# Reshaping a minibinder against an archaeal TusA family sulfurtransferase

A cysteine on a loop, just ahead of a proline, marks the binding site on this archaeal sulfurtransferase of the TusA family. Beside it, helices display a tyrosine, aliphatic side chains and charges of both signs. All structures and binding effects described here were predicted by a model, and none is an experimental finding.

Target sequence: MSPLLIKTISLNGLKSGSILEVSEDPLMLTLNLLGYHCPVPVYETRKALVGMEKGTTLEVIADDAETKHDIPLLLDRIEARLISIVEDAGEIRFIIEKQ

Starting binder, 94 residues: MVERLIREFYASKVDMIMALQDKDQKEFLKTFKELYSVVKLLYKNAPKEIAKEHSRIAKGFLERIYEQIKDWSDEIVETYEEAMKFFEKVVKEQ

Structure prediction before any mutation:
Amino acid sequence: MSPLLIKTISLNGLKSGSILEVSEDPLMLTLNLLGYHCPVPVYETRKALVGMEKGTTLEVIADDAETKHDIPLLLDRIEARLISIVEDAGEIRFIIEKQ
Amino acid sequence: MVERLIREFYASKVDMIMALQDKDQKEFLKTFKELYSVVKLLYKNAPKEIAKEHSRIAKGFLERIYEQIKDWSDEIVETYEEAMKFFEKVVKEQ
């Protein structure tokens, strides 16, 4: 298990970065979307990626099954690349690179 | 053909969500009509009574969107959510 287990980011805090912590990988941000449903996961993932520097990584944690369709399709429409999807115990973790 | 329609549905859904986030009236209406058209094709071959009921419901949502988009009324998000609940039900029935 990665030591990069991640603090929850509030939806309101994404712009400021005040609740974001950079773990041992300073190029990785985490967006916790547990408990949120369409359209919020698409909204917040898009907003985070727009504000990120090229080459940095976003981890998205969700439990809405629709994100398995929605997130990859969003990434096809913006300058971002899906690195991986891992689903375990109803939690879905997306690793995304800003391009 | 059904698999392609389902893919088109989800693609248009994401485009519409982006348009809704941007408050882009023209793109929202375009993508909503695309979703409506895909859903119509999906229920086209359902038993007649089911297809008739689905058509009535779907047309009602389209009419509400046409009215609400004139001034981008606050109700459009609520109509979107209701419409998507119904459209996704139709998709999952496939």
């Amino acid at each position: 298990m990665s030591p990069l287990l991640i603090k929850t980011i509030s939806l309101n805090g994404l712009k400021s970065g005040s609740i974001l912590e950079v773990s041992e990988d300073p190029l990785m941000l985490t967006l916790n979307l547990l408990g949120y449903h369409c359209p919020v996961p698409v909204y917040e993932t898009r907003k985070a990626l727009v504000g990120m520097e090229k080459g940095t990584t976003l981890e998205v944690i969700a439990d809405d099954a629709e994100t398995k369709h929605d997130i990859p399709l969003l990434l096809d429409r913006i300058e971002a690349r899906l690195i991986s999807i891992v689903e375990d115990a109803g939690e879905i973790r997306f690793i995304i690179e800003k391009q | 053909m059904v698999e392609r329609l389902i893919r088109e549905f989800y693609a248009s859904k994401v485009d519409m969500i982006m348009a809704l986030q941007d408050k882009d009236q023209k793109e929202f209406l375009k993508t909503f009509k695309e979703l409506y058209s895909v859903v119509k094709l999906l229920y086209k071959n359902a038993p007649k009574e089911i297809a008739k009921e689905h058509s009535r419901i779907a047309k009602g949502f389209l009419e509400r969107i046409y009215e609400q988009i004139k001034d981008w009324s606050d109700e459009i998000v609520e109509t979107y959510e209701e419409a998507m609940k119904f459209f996704e039900k139709v998709v999952k029935e496939q």

The binder initially used mainly helix 1, with Val14, Ile17 and Met18 flanked by polar and charged residues. Each mutant was built from and compared with the reference, the best design so far. Substituted residues always belong to the binder, and their contact partners to the target.

## A11G, V14A and Q21S

Ala11 made a backbone hydrogen bond to target Arg77, Val14 rested on Asp70, Leu73 and Leu74, and Gln21 hydrogen-bonded to Arg46 and the Tyr43 backbone. With all three shortened, the mutant ranked far worse. It could not be placed reliably, perhaps because packing was lost and glycine loosened the helix.

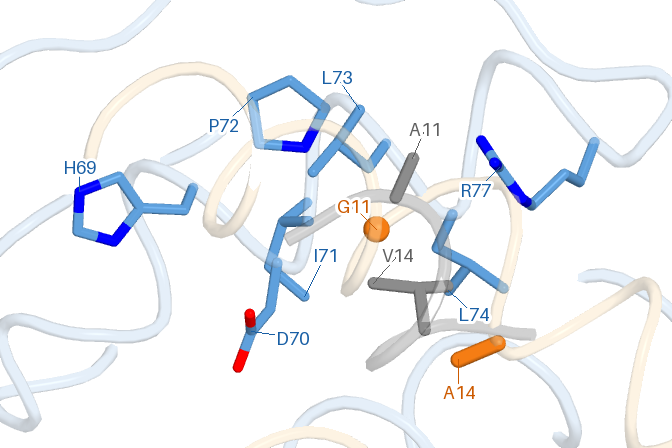
V14A and A11G overlaid on the reference pose near target Leu73, Leu74 and Arg77, with old side chains gray, new ones orange and target residues blue. Only one of the repeated predictions is pictured each time, with dashes for its possible hydrogen bonds; the text follows the consensus of the predictions, so the two can differ.

## A11M, V14W, I17V and Q21V

The same three positions changed along with Ile17, which covered target Cys38, Pro39, Val42 and Tyr43. The modelled interface deteriorated sharply. Trp14 reached additional residues, but the binder shifted, Val17 kept only Pro39 and Val42, and the hydrogen bonds at 11 and 21 disappeared. Tryptophan may have been too bulky for valine's seat.

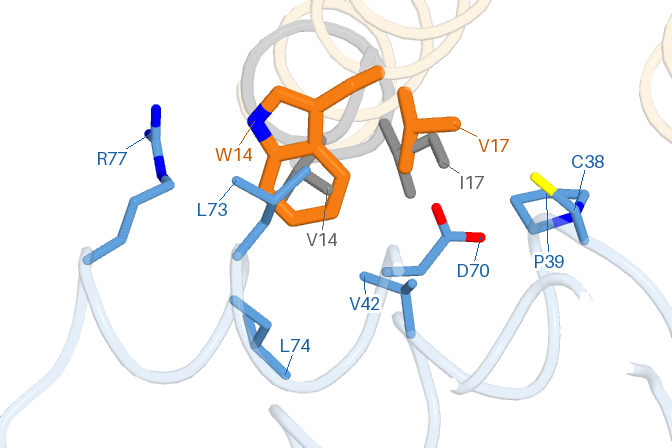
V14W and I17V beside target Pro39, Val42, Leu73 and Leu74.

## S37N, I57M and E88K

Binder Ser37 and Ile57 had no stable target contacts, while Glu88 on helix 4 lay near the like-charged target Glu66. This mutant outperformed the reference in silico, and all three substitutions were carried forward. Lys88 replaced binder Lys92 as the salt-bridge partner of Glu66. Asn37 and Met57 stayed out of contact, making relief of repulsion the likeliest explanation, although it was not isolated.

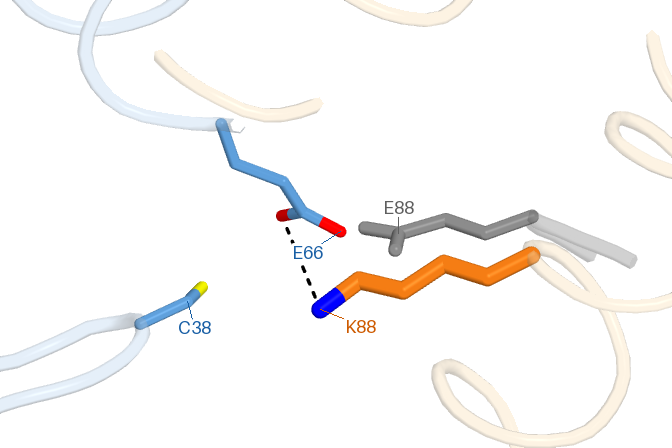
E88K with target Cys38 and Glu66.

## A11D, K13E and M18R

Ala11 now only grazed the target, Lys13 paired with Glu66 and Asp70, and Met18 lay against Arg46, Leu74 and Arg77. The combination was predicted to be severely damaging. No dependable pose emerged, plausibly because Glu13 would face two acids and Arg18 two arginines.

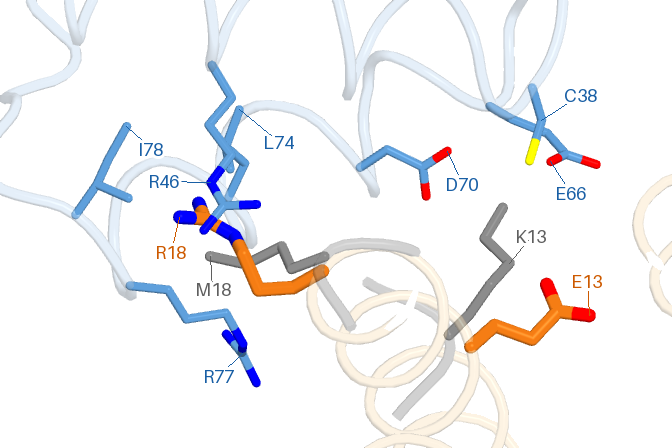
M18R and K13E overlaid on the reference pose near target Arg46, Glu66, Asp70 and Arg77.

## Y10E, D15Q and Q21D

Tyr10 leaned on target His69, Asp15 formed a salt bridge with Arg77, and Gln21 engaged Tyr43 and Arg46. The mutant was expected to be a much weaker binder. Asp21 gained a salt bridge to Arg46, but Gln15 offered Arg77 only a hydrogen bond and Glu10 approached the acidic Asp70. These costs probably outweighed any gain.

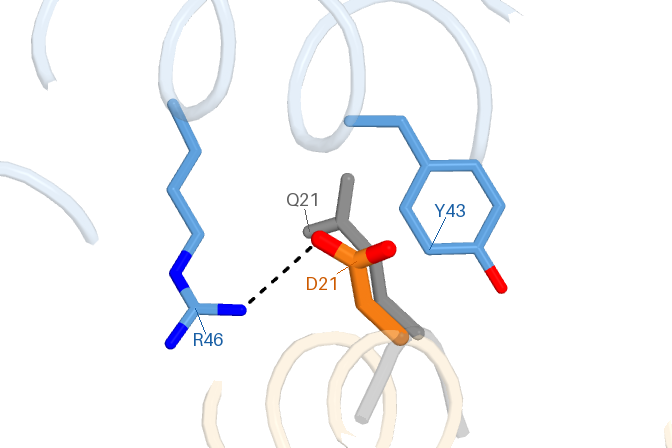
Q21D beside target Tyr43 and Arg46.

## A11K, D15N, I17V and E81K

Asp15 held target Arg77 and Ile17 covered Pro39, Val42 and Tyr43, whereas Ala11 and Glu81 made little or no contact. This set underperformed in silico. Val17 kept those partners and the new lysines merely brushed the target. Asn15 exchanged a salt bridge for a hydrogen bond, and binder Lys88 lost Glu66, suggesting poorer charge pairing.

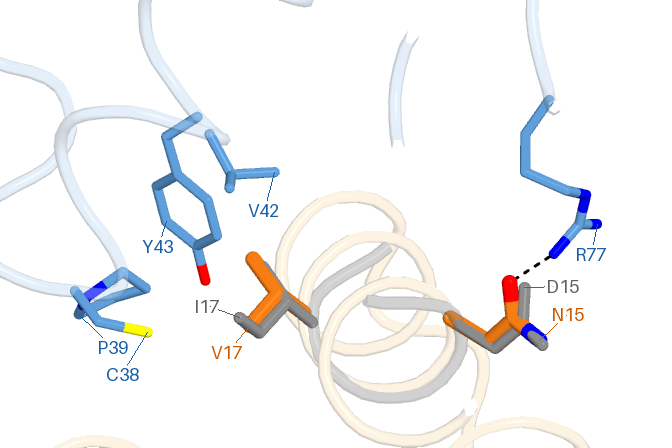
I17V and D15N with target Pro39, Val42, Tyr43 and Arg77.

## Q21D, F61L, Y66K and Q68E

Gln21 contacted target Tyr43 and Arg46, while Phe61, Tyr66 and Gln68 on binder helix 3 had no lasting partners. The modelled interface improved greatly, and this mutant became the reference.

Asp21 formed a salt bridge with Arg46, Leu61 settled on Cys38 and Pro39, and Glu68 hydrogen-bonded to Tyr43. Binder Lys66 remained out of contact. Elsewhere in the binder, Lys13 reached Cys38, Met57 reached Glu66 and Arg64 reached His37, although Lys88 lost its salt bridge. Recruiting helix 3 as a second binding surface probably explained the gain, which belonged to the four substitutions together.

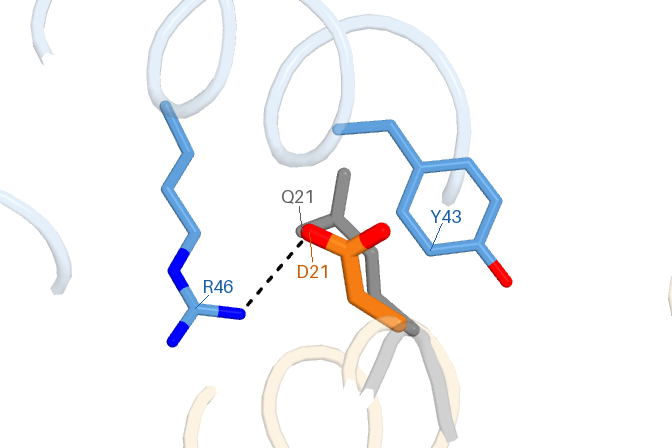
Q21D with target Tyr43 and Arg46.

## I17Q, M57R and R64W

Ile17 occupied the patch around target Pro39, Met57 touched Glu66, and Arg64 lay on His37 while hydrogen-bonding to the Cys38 backbone. Replacing them gave a far worse ranking. Gln17 retained only Pro39, and neither Arg57 nor Trp64 held a contact. A polar amide likely suited the nonpolar patch poorly, while helix 3 lost two footholds.

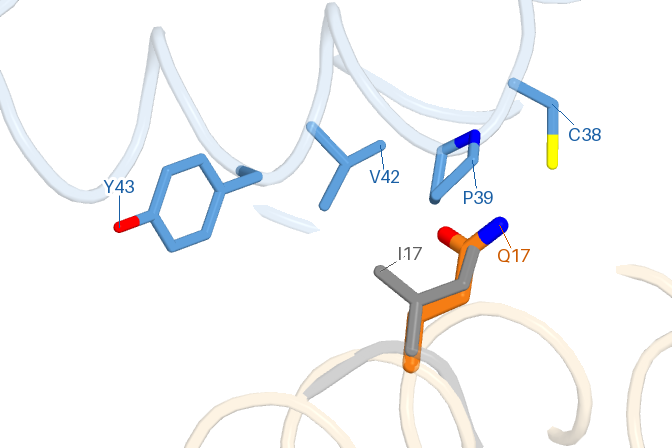
I17Q beside target Cys38, Pro39, Val42 and Tyr43.

## D22N, L61Q, R64A and E68F

Asp22 paired with target Arg46, Leu61 and Arg64 spanned His37 to Pro39, and Glu68 bonded to Tyr43. Much weaker binding was predicted. Asn22 made only a hydrogen bond to Arg46, Gln61 kept Cys38 alone, Ala64 touched Pro39, and Phe68 found no partner. Losing a salt bridge and two hydrogen bonds probably contributed.

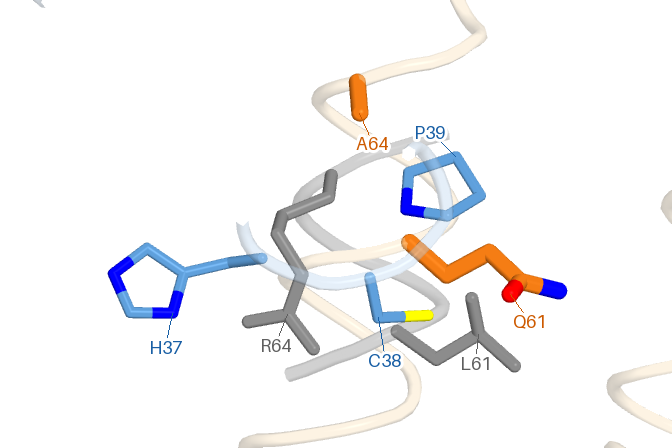
R64A and L61Q near target His37, Cys38 and Pro39.

## K13M, D15Q, M18Y and L61F

Lys13 and Asp15 supplied salt bridges, Met18 lay among target Arg46, Leu74 and Arg77, and Leu61 covered Cys38 and Pro39. In silico, the mutant underperformed badly. It adopted a different pose, with Met13 and Phe61 on Pro39, Tyr18 on Arg77 and Gln15 free. Removing charges while adding bulk may have undone the original alignment.

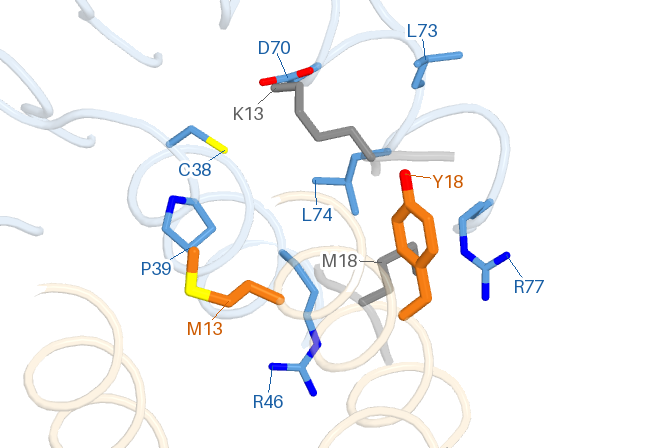
M18Y and K13M with target Pro39, Arg46, Asp70 and Arg77.

## Y10F, L61F and R64Q

Tyr10 rested on target His69, while Leu61 and Arg64 held the cysteine loop. These substitutions were predicted to be highly damaging. The binder's placement became uncertain, so no contacts were available to explain the result.

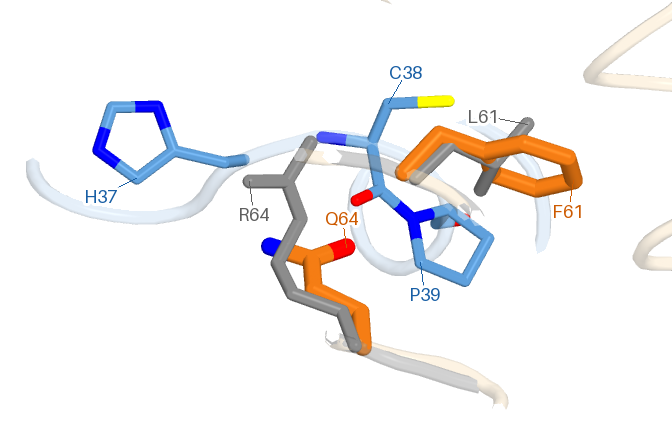
R64Q and L61F overlaid on the reference pose near target His37, Cys38 and Pro39.

## V14Y, M18Q, D21Q and R64F

Val14 and Met18 shared target Leu74, Asp21 paired with Arg46, and Arg64 held His37 and Cys38. The mutant ranked far below the reference. Tyr14 added hydrogen bonds to Asp70, Gln21 bonded to Tyr43 and Arg46, and Phe64 moved to Lys15, Pro39, Val40 and Tyr43. However, Gln18 kept only Arg46, and binder Lys13 lost Cys38 and Glu66. The new contacts apparently could not replace the original fit.

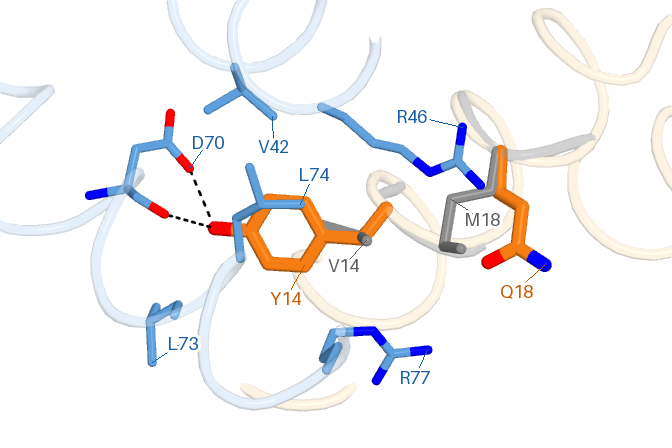
V14Y and M18Q near target Arg46, Asp70 and Leu74, with the reference binder overlaid on the new pose.

## A11K, D21Q and L61F

Ala11 skimmed target Leu73 and Arg77, Asp21 engaged Tyr43 and Arg46, and Leu61 sat on Cys38 and Pro39. The modelled interface deteriorated markedly. Lys11 made a backbone hydrogen bond to Arg77, and Gln21 bonded to Tyr43 and Arg46. Phe61 lost contact, as did binder Met57 with Glu66 and Arg64 with the loop, suggesting that phenylalanine kept helix 3 from seating.

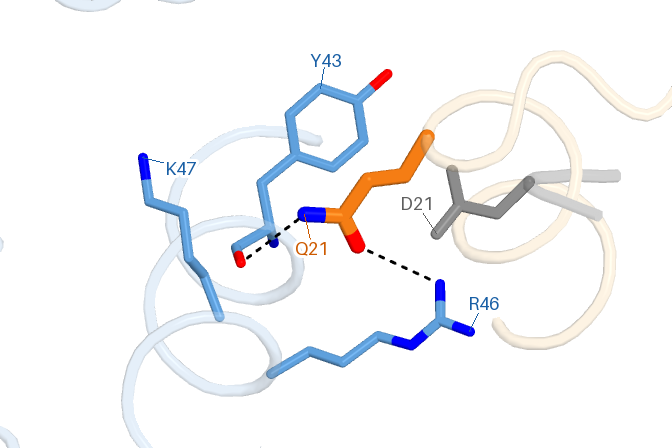
D21Q beside target Tyr43, Arg46 and Lys47.

## V14K, M57I, L61I and I65W

Val14 nestled against target Asp70, Leu73 and Leu74, Met57 touched Glu66, and Leu61 and Ile65 shared Pro39. A far weaker binder was expected from this set. No reliable arrangement was found. Burying a lysine against leucines and crowding Pro39 with tryptophan were both plausible causes.

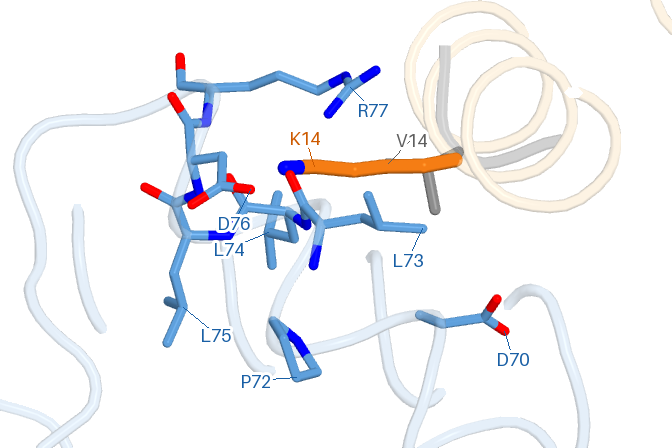
V14K overlaid on the reference pose near target Asp70, Leu73 and Leu74.

## A11K, D21Q, H54Y and M57I

Ala11 lay at the rim, Asp21 contacted target Tyr43 and Arg46, His54 had no regular partner, and Met57 touched Glu66. The changes were predicted to be tolerated, ranking about level with the reference, which was retained. Gln21 replaced the salt bridge with hydrogen bonds, Ile57 kept Glu66, and Lys11 and Tyr54 made little or no contact. Because A11K and D21Q had fared badly alongside L61F, this result implicated Phe61, although compensation by H54Y or M57I remained possible.

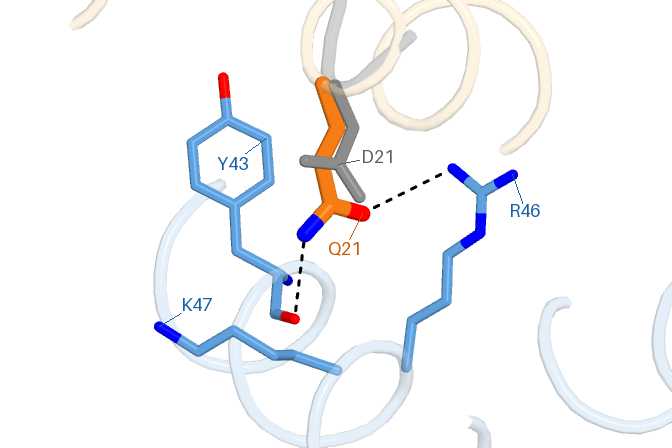
D21Q with target Tyr43, Arg46 and Lys47.

## D15Y, I17R and E68W

Asp15 paired with target Arg77, Ile17 covered the Pro39 patch, and Glu68 bonded to Tyr43. This mutant underperformed by a wide margin in silico and had no trustworthy pose. Arg17 would have brought charge onto a nonpolar surface just as two polar links were removed, a likely source of trouble.

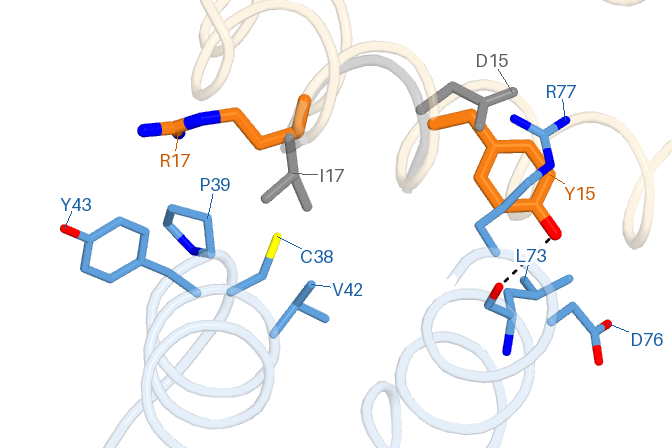
I17R and D15Y near target Pro39, Val42, Tyr43 and Arg77.

## K13N, D15K, I17V and D21Y

Lys13 paired with target Glu66 and Asp70, Asp15 with Arg77 and Asp21 with Arg46, around Ile17 on the Pro39 patch. Predicted binding was far weaker. The pose shifted: Asn13 scarcely reached Cys38, Lys15 met the like charge of Arg77, Val17 lost Cys38, and Tyr21 kept only Tyr43. Broken charge complementarity was probably a major factor.

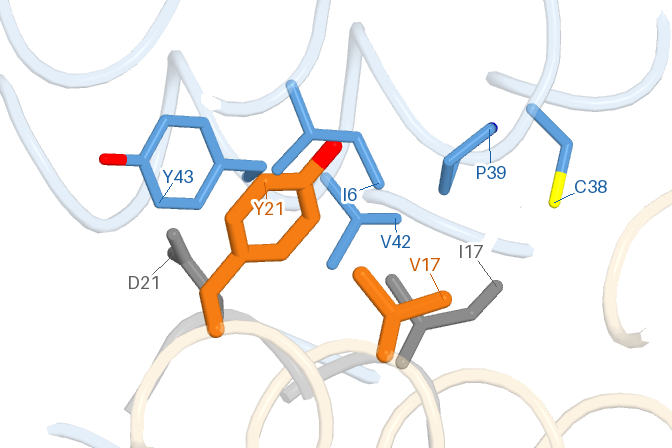
I17V and D21Y near target Cys38, Pro39, Val42 and Tyr43, with the reference binder overlaid on the new pose.

## I17A, D21E, R64K and I65K

Ile17 and Ile65 both contacted target Pro39, Asp21 paired with Arg46, and Arg64 held His37 and Cys38. The mutant ranked far worse. Glu21 preserved the salt bridge and Lys64 the bond to the Cys38 backbone, but Ala17 hardly reached its patch and Lys65 set a charged side chain against Pro39. Poorer hydrophobic packing seemed the likeliest cause.

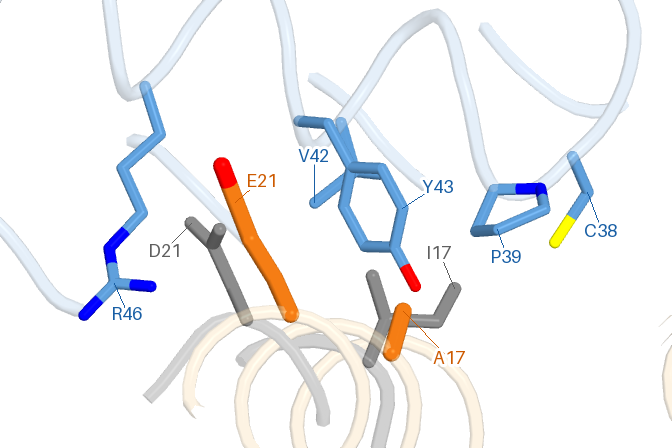
I17A and D21E beside target Pro39, Val42, Tyr43 and Arg46.

## The design with Q21D, S37N, I57M, F61L, Y66K, Q68E and E88K

The best design combined these seven substitutions from two mutants. It ranked far better than the start, and its interface was predicted with confidence.

Final sequence: MVERLIREFYASKVDMIMALDDKDQKEFLKTFKELYNVVKLLYKNAPKEIAKEHSRMAKGLLERIKEEIKDWSDEIVETYEEAMKFFKKVVKEQ

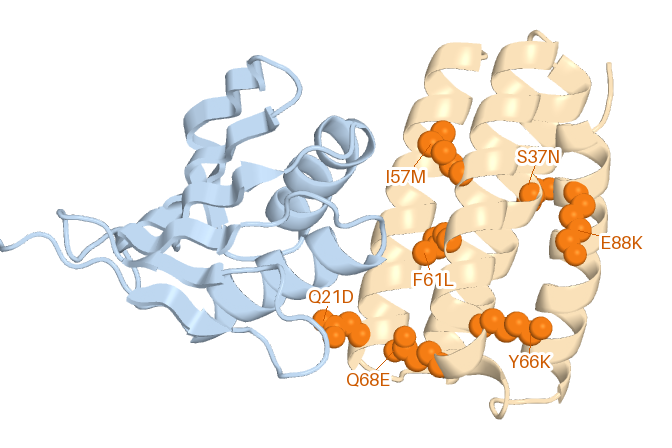
The final complex, with the target pale blue, the binder pale orange and side chains that differ from the start as orange spheres.

## What this target wants from a binder

Substitutions always came in groups, so preferences at single positions are inferences. The predictions favored a moderately sized nonpolar core on binder helix 1: Val14 against target Leu73 and Leu74, Ile17 across Cys38, Pro39, Val42 and Tyr43, and Met18 among Arg46, Leu74 and Arg77. Around it they favored Tyr10 on His69 and complementary charges, with Lys13 facing Glu66 and Asp70, Asp15 facing Arg77, and Asp22 facing Arg46. Position 21 accepted aspartate or glutamine.

On binder helix 3, they favored Leu61 and Ile65 against target Pro39, Arg64 along the cysteine loop, and Glu68 bonded to Tyr43. They argued against phenylalanine at 61, neutralizing or reversing the charges at 13 and 15, and making the core residues smaller, aromatic or polar, even when a larger side chain reached more of the target.